Scientist: The target is a bacterial aldolase: MTTFNDREKGFESKFALDQDQEFRAMARRNKLLGLWAAEKMGLSADSSEEYAKAVVRADFEQPGEEDVFRKIAGDFKGSGLTVSEGEIRSKMDELASMARDQVRAGE

The starting antibody Fv is: VH: QVQLVQSGAEVKKPGSSVKVSCKASGGIFRRYGYHWVRQAPGQGLEWMGGISRLLGLTDYNQRFKGRVTITADESTSTAYMELSSLRSEDTAVYYCAREPLKPGQLGLLDYWGQGTLVTVSS VL: DIVMTQTPLSLSVTPGQPASISCRSSQSLLGKNGKNKLHWYLQKPGQSPQLLIYFASNRFSGVPDRFSGSGSGTDFTLKISRVEAEDVGVYYCMQALELPYTFGQGTKLEIK

A model of the two together, with the target as the first chain:
């Protein structure tokens, strides 16, 4: 019997994401990213929630890291913020990993 | 075969609430969003809001100012719309419509329910 | 909100003749993915709306090829090459670029 604790294969297949969970993970990452960006822009709690939804929607409409990056960078510029491309992309990667872990944990 | 079956017609008094159901079949429920569109007698179509649970999105038309609540129950494959503080102007046919949750296709309402007449009168 | 304006609001057509319906948006409906977020619906008498054309020019499943859509940006057209009796009803354009989604006023098509 290949247990979940059996090295990589059994463990990883038990925690592997199906396609619906991949969509959940992408939406979760984009929500977290939107909340992070909203905090940097100083938005209210209500406006932060709406902004995070806009990030989720924007990425789903045109999937890909570049479209998400351009939205965030453009909104920072429109708010008068100077945040480097590197910082934005690093946060995107960090939150992608966190979101996948959270979806795997059943949240 | 895709089918959206809505609950039956209702007659309501001003100030009350109505909850309309929309049971979906012919697909995997969670892979679709469900939207509500109403049509007052002799008038056009007005989007009220929608829910896409797979993406964690619930959105409302601000014209209803918090009077609309949209929910979905995956275990029964049913979406719901509740409209509170009813007025005579809310007399309309209420439609549910299905949205495929595919990248680049948000807001594409491919199949619609049969409609539910809600009449608000004293 | 994006305002959708249809012309004409009413149209009487002799069977077998063409019909054309215009829809204009208050701002461009061209999405970042290159798709025009514009859909056409038909509501036949006593029925719910049904999808005819999506993304400006794609016919939905089961829609006869006498229906075609064209346009980009702010100007869109639905054409019926040869109107038949079953085509009567109210035609709506809808934008799906941004919330709230909005519809045109409708164009009532009748047989002359």
């Amino acid at each position: 019997m290949t247990t979940f604790n059996d090295r990589e294969k059994g463990f990883e297949s038990k925690f592997a994401l199906d396609q619906d969970q991949e969509f959940r993970a992408m939406a979760r990452r984009n929500k977290l990213l939107g909340l992070w960006a909203a905090e940097k822009m100083g938005l209210s709690a209500d406006s932060s929630e709406e902004y995070a939804k806009a990030v989720v929607r924007a990425d789903f409409e045109q999937p890909g890291e570049e479209d998400v990056f351009r939205k965030i960078a453009g909104d920072f510029k429109g708010s008068g913020l100077t945040v480097s491309e590197g910082e934005i992309r690093s946060k995107m990667d960090e939150l992608a990993s966190m979101a996948r872990d959270q979806v795997r944990a059943g949240e | 075969q895709v089918q959206l079956v809505q609950s039956g017609a209702e007659v309501k008094k001003p100030g009350s609430s109505v909850k309309v159901s929309c049971k979906a079949s012919g697909g995997i429920f969670r892979r679709y969003g469900y939207h509500w569109v109403r049509q007052a007698p002799g008038q056009g179509l007005e989007w009220m809001g929608g829910i896409s649970r797979l993406l964690g999105l619930t959105d409302y038309n601000q014209r209803f100012k918090g009077r609309v609540t949209i929910t979905a129950d995956e275990s029964t494959s049913t979406a719901y719309m509740e409209l509170s503080s009813l007025r005579s102007e809310d007399t309309a046919v209420y439609y549910c419509a299905r949205e495929p949750l595919k990248p680049g296709q948000l807001g594409l309402l491919d199949y619609w329910g049969q409609g539910t007449l809600v009449t608000v009168s004293s | 909100d994006i305002v959708m304006t249809q012309t004409p609001l009413s149209l009487s057509v002799t069977p077998g003749q063409p019909a054309s319906i215009s829809c204009r948006s208050s701002q461009s409906l061209l999405g970042k993915n290159g798709k025009n977020k514009l859909h056409w619906y038909l509501q036949k008498p006593g029925q719910s709306p049904q999808l005819l054309i999506y993304f400006a020019s794609n016919r939905f499943s089961g829609v006869p090829d006498r229906f075609s859509g064209s346009g980009s940006g702010t100007d869109f057209t639905l054409k019926i090459s040869r109107v038949e009796a079953e085509d009567v009803g109210v035609y709506y354009c809808m934008q799906a670029l941004e919330l709230p989604y909005t519809f045109g006023q409708g164009t009532k098509l009748e047989i002359k």

All structures and outcomes here are computed by a structure prediction model, not measured.

With each chain numbered sequentially, H: and L: marking heavy and light, and target residues unprefixed, what do H:T58P and H:P103T do together?

Colleague: That candidate is predicted to bind worse. H:P58 keeps the backbone hydrogen bond to K53, but where H:P103 rests against F23, F60 and P63, threonine meets Q62 and P63. Packing around D20 also thins, although H:L54 gains A27 and H:L55 gains V56. Leaving the aromatic rings may be costly, but neither mutation is tested alone.

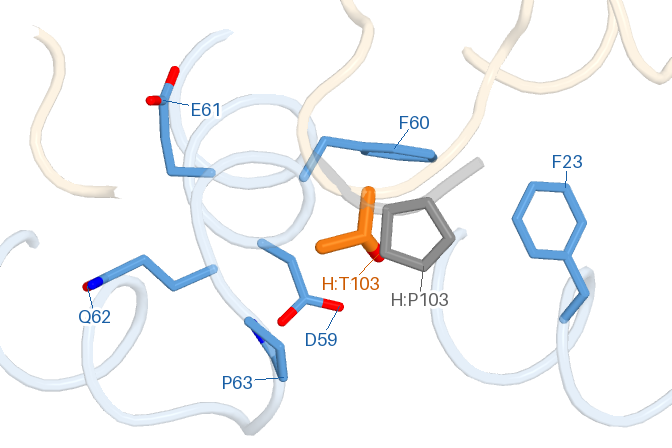
H:P103T is shown with target F23, D59, F60, E61, Q62 and P63, with the old side chain gray, the new one orange and target residues blue. Dashes in these pictures mark polar contacts in a single prediction; the description keeps to bonds found in a majority of the models.

Scientist: What about H:Q105Y?

Colleague: It ranks far lower than the starting design. The glutamine only grazes E61, yet with tyrosine the antibody cannot be placed reliably. So faint a contact doesn't explain the drop.

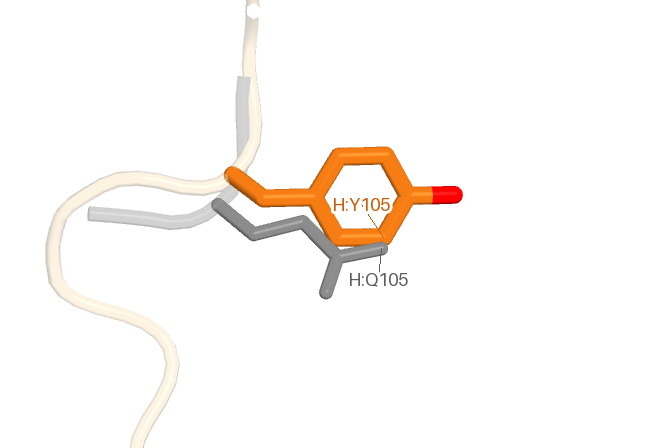
H:Q105Y is shown, with no target residue near enough to draw.

Scientist: How does L:A96G fare?

Colleague: Predicted binding is stronger, making this the current lead. Neither residue at this CDR-L3 position steadily touches the target. Elsewhere, H:R31 loses its packing against D20, and the hydrogen bonds from H:G104 to F60 and L:N33 to E61 disappear. The contacts don't account for the gain.

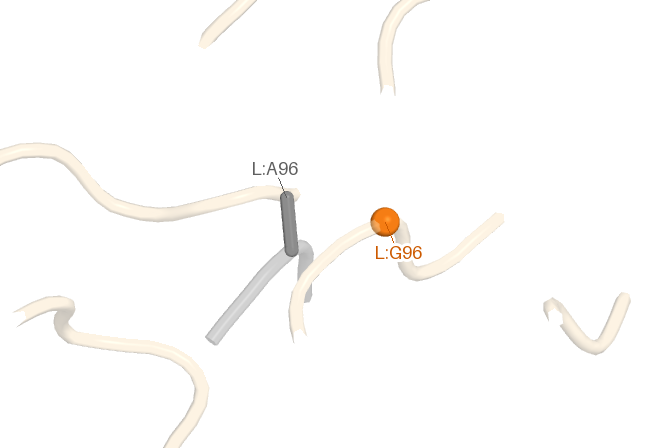
L:A96G is shown, with no target residue in drawing range.

Scientist: What happens on adding H:G104R and L:K32P?

Colleague: The pair is predicted to impair binding severely. In the current lead, the backbone of H:G104 hydrogen-bonds to E61, while L:K32 just brushes Q62. The candidate has no dependable binding position. Arginine might crowd a close backbone approach, or proline might distort CDR-L1, but their effects can't be separated.

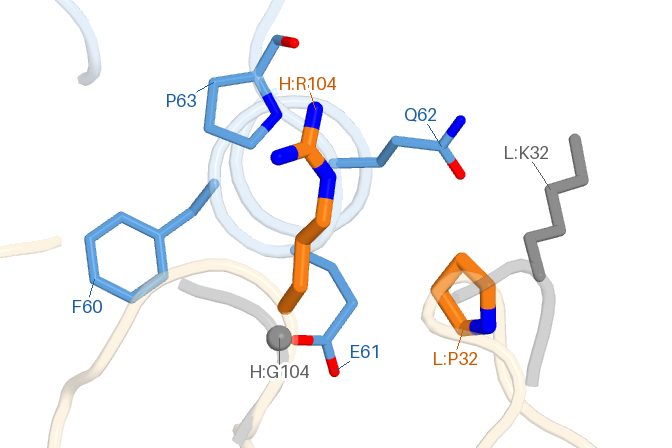
H:G104R and L:K32P are overlaid on the earlier design's pose beside target F60, E61, Q62 and P63.

Scientist: And H:L57E?

Colleague: Predicted binding is far weaker. This CDR-H2 leucine lies against K53, V56 and R57, and with glutamate the complex becomes uncertain. An acid might seem suited to those basic neighbors, but the site probably favors a nonpolar partner for the valine and the hydrocarbon stems of lysine and arginine.

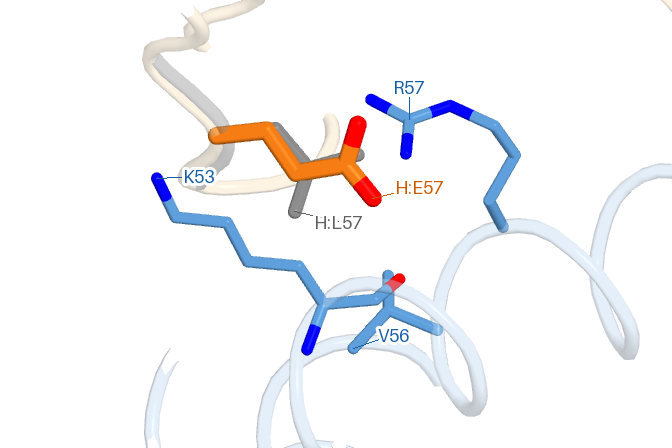
H:L57E is overlaid on the earlier design's pose beside target K53, V56 and R57.

Scientist: What does H:Q105Y do alongside L:L97R?

Colleague: That candidate is far inferior by the score. The current lead's backbone hydrogen bond from H:Q105 to E61 goes, as do a hydrogen bond from H:G104 and packing from H:L106 to the same glutamate. Neither L:L97 nor its replacement makes lasting target contact. The tyrosine's earlier result suggests it contributes, perhaps by unsettling CDR-H3.

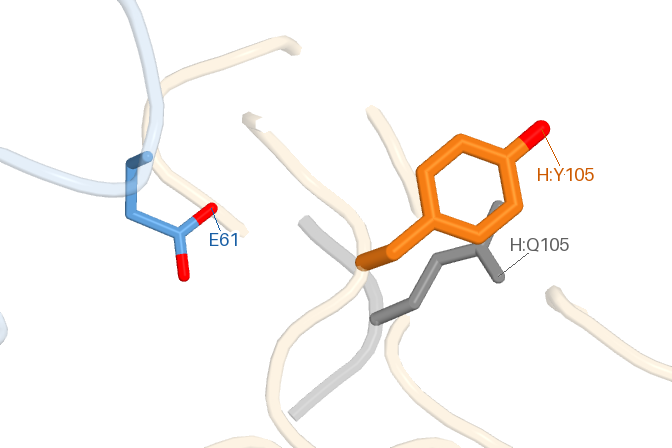
H:Q105Y is shown with target E61.

Scientist: How about H:T58I?

Colleague: It is predicted to improve binding and joins L:A96G in the current lead. Both residues hydrogen-bond to K53 through the backbone. Isoleucine keeps threonine's branched shape without its hydroxyl, but the unchanged contacts leave the benefit unexplained.

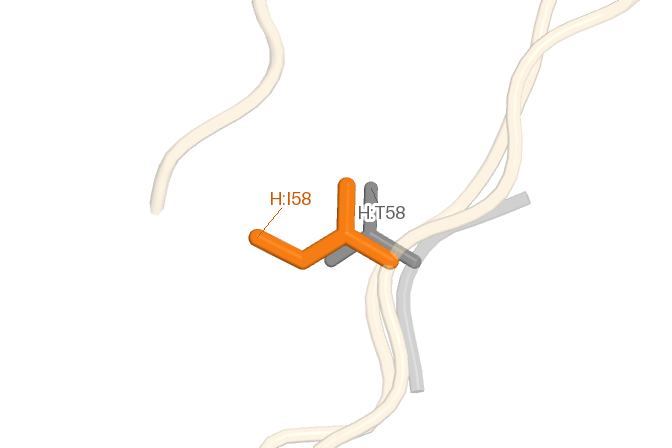
H:T58I is shown, with no target residue close enough to include.

Scientist: What comes of H:Q105N with L:L99A?

Colleague: The candidate is predicted to bind much worse. Beforehand, H:Q105 scarcely reaches E61 and L:L99 leans on R57; afterward, no trustworthy arrangement emerges. Shortening the leucine plausibly removes support for R57, though the asparagine could also be responsible.

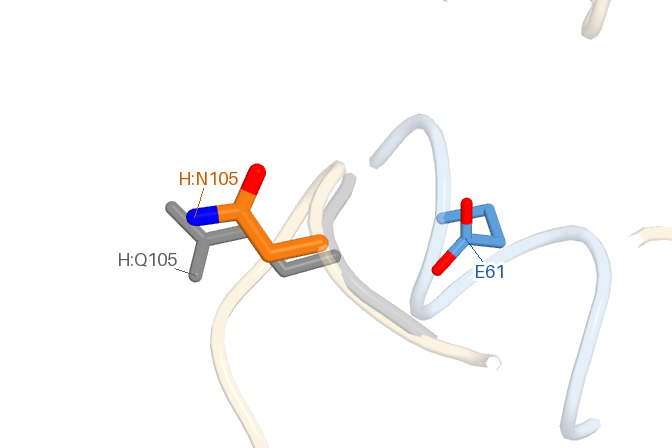
H:Q105N is overlaid on the earlier design's pose beside target E61.

Scientist: And L:K37R?

Colleague: It ranks lower. Lysine and arginine both form a salt bridge from CDR-L1 to E61, so charge pairing doesn't explain the difference. Arginine's broader tip may fit less comfortably.

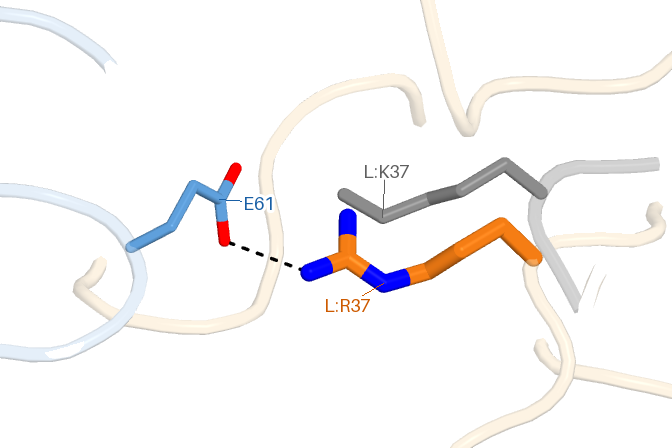
L:K37R is shown with target E61.

Scientist: What do H:R30W and H:L55M do?

Colleague: Together they weaken predicted binding. Tryptophan lies against D20 and R24, removing a possible repulsion with R24 but also the salt bridge to D20. Methionine keeps the leucine's contact with F60 while trading A27 for V56. H:L54 leaves D20, and both it and H:L101 gain F60. The new packing may not repay the lost charge pair, but neither mutation is isolated.

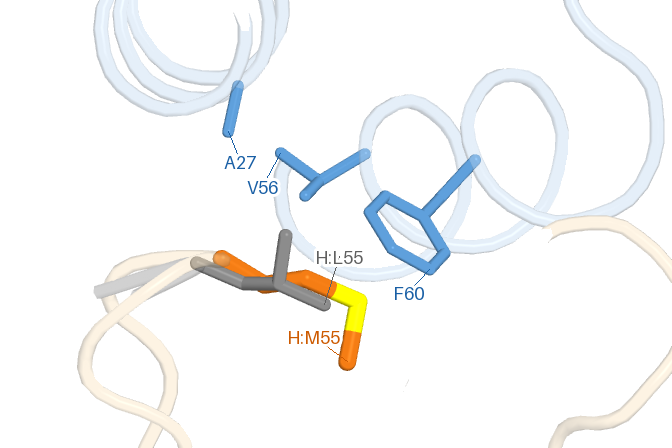
H:L55M is shown with target A27, V56 and F60.

Scientist: How do H:R53L and H:K102R fare?

Colleague: This candidate is superior by the score, so both mutations enter the current lead. Neither H:R53 nor H:L53 holds a target contact, and H:R102, like the lysine, only skims F60 and E61. However, H:L101 now packs against F60 and H:L106 against R57. Either mutation, or both, may help seat CDR-H3 indirectly.

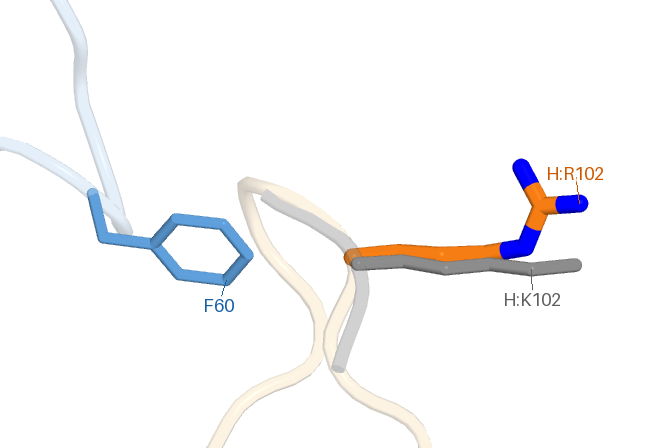
H:K102R is shown with target F60.

Scientist: What about H:Q105W?

Colleague: Predicted binding is essentially unchanged, and the current lead keeps glutamine. Tryptophan preserves the hydrogen bond to E61, which comes from the binder's backbone. Bulk alone therefore seems unlikely to explain the tyrosine results, although the surrounding sequence now differs.

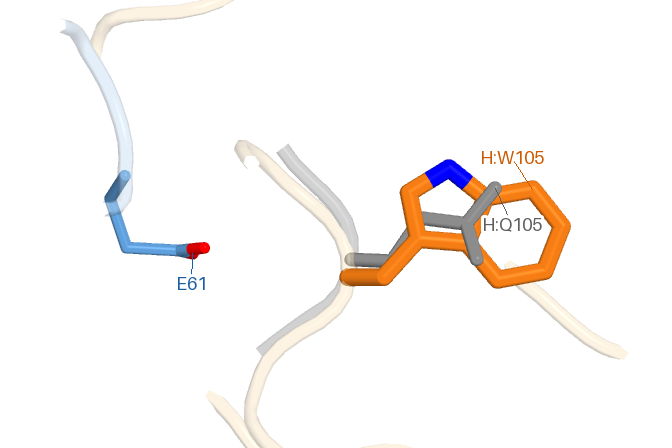
H:Q105W is shown with target E61.

Scientist: And H:R31H?

Colleague: It is predicted to impair binding. In CDR-H1, histidine still sits against D20, but a hydrogen bond replaces arginine's salt bridge. Histidine is mostly uncharged at neutral pH, which suggests that this aspartate prefers a fully positive partner.

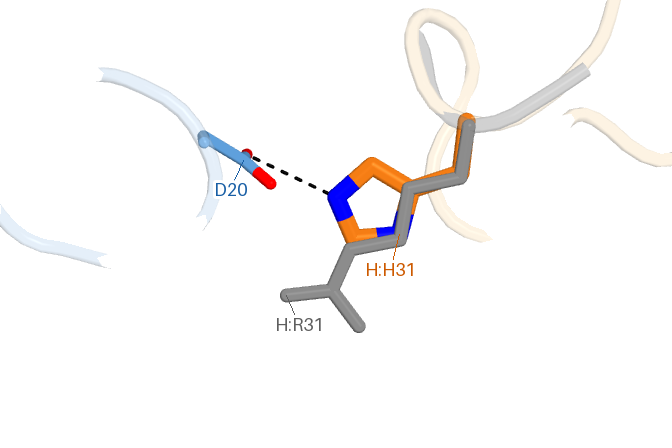
H:R31H is shown with target D20.

Scientist: What happens with H:I58Q and H:L106N?

Colleague: The candidate ranks far below the current lead. H:Q58 retains the backbone bond to K53. H:L106 spans R57, F60 and E61, whereas asparagine keeps only F60, and backbone hydrogen bonds to E61 are lost there and at H:G104 and H:Q105. That points toward the loss of the nonpolar leucine, although giving up H:I58 may also cost something.

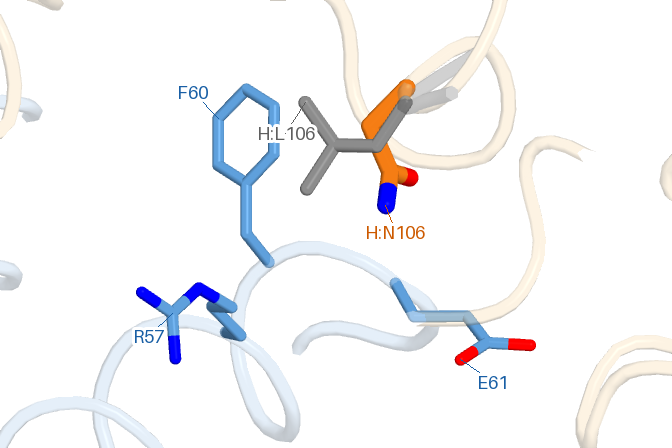
H:L106N is shown with target R57, F60 and E61.

Scientist: How about H:R30S with H:R102K?

Colleague: Predicted binding is weaker. Serine hydrogen-bonds to R24 but gives up arginine's packing and salt bridge with D20. The restored lysine just grazes F60, and H:L106 loses R57, while H:G104 gains a backbone bond to F60. Either the missing charge pair or a shift in CDR-H3 could be responsible.

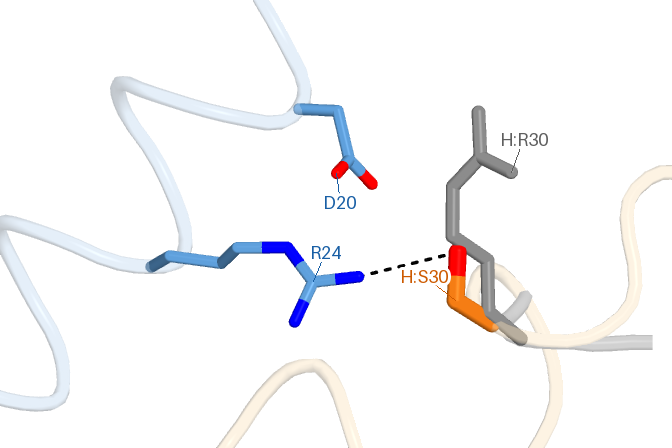
H:R30S is shown with target D20 and R24.

Scientist: Which design is best overall?

Colleague: The one carrying L:A96G, H:T58I, H:R53L and H:K102R. It is predicted to bind far better than the start, with a confidently modelled interface.

Its sequence is: VH: QVQLVQSGAEVKKPGSSVKVSCKASGGIFRRYGYHWVRQAPGQGLEWMGGISLLLGLIDYNQRFKGRVTITADESTSTAYMELSSLRSEDTAVYYCAREPLRPGQLGLLDYWGQGTLVTVSS VL: DIVMTQTPLSLSVTPGQPASISCRSSQSLLGKNGKNKLHWYLQKPGQSPQLLIYFASNRFSGVPDRFSGSGSGTDFTLKISRVEAEDVGVYYCMQGLELPYTFGQGTKLEIK

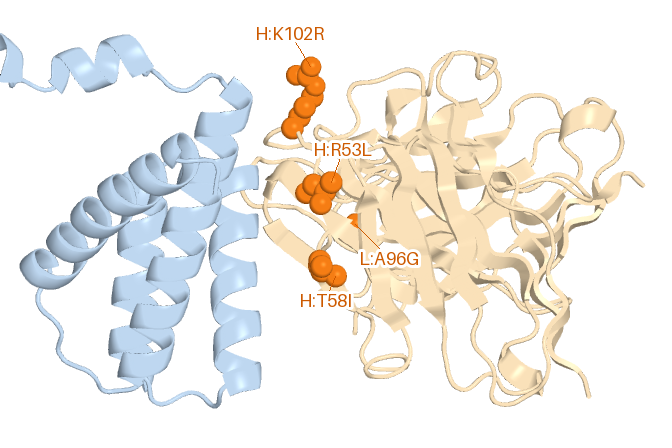
The whole final complex is shown with the target pale blue, the binder pale orange and side chains that differ from the start as orange spheres.

Scientist: What does this target want from a binder?

Colleague: The predictions favor nonpolar packing along its helical surface. H:L54, H:L55, H:L101 and H:P103 cover the patch formed by F23, A27 and F60. H:L57 meets K53 and V56, H:L106 spans R57, F60 and E61, and L:L99 supports R57. Of these, only H:L57 is tested alone.

Around that packing, they favor complementary charges: arginines at H:30 and H:31 for D20, and lysine at L:37 for E61. H:D59 pairs with K53 and R57, though it is never varied. Backbone hydrogen bonds tie H:G104 through H:L106 to E61, and H:58, preferably isoleucine, to K53.

They argue against glutamate at H:57, histidine at H:31, arginine at L:37 and tyrosine at H:105. Paired mutations also caution, less definitely, against replacing H:P103, H:G104, H:L106 or L:L99. Positions with little or no target contact deserve attention too, since the predictions favor glycine at L:96 and the combination of H:L53 with H:R102.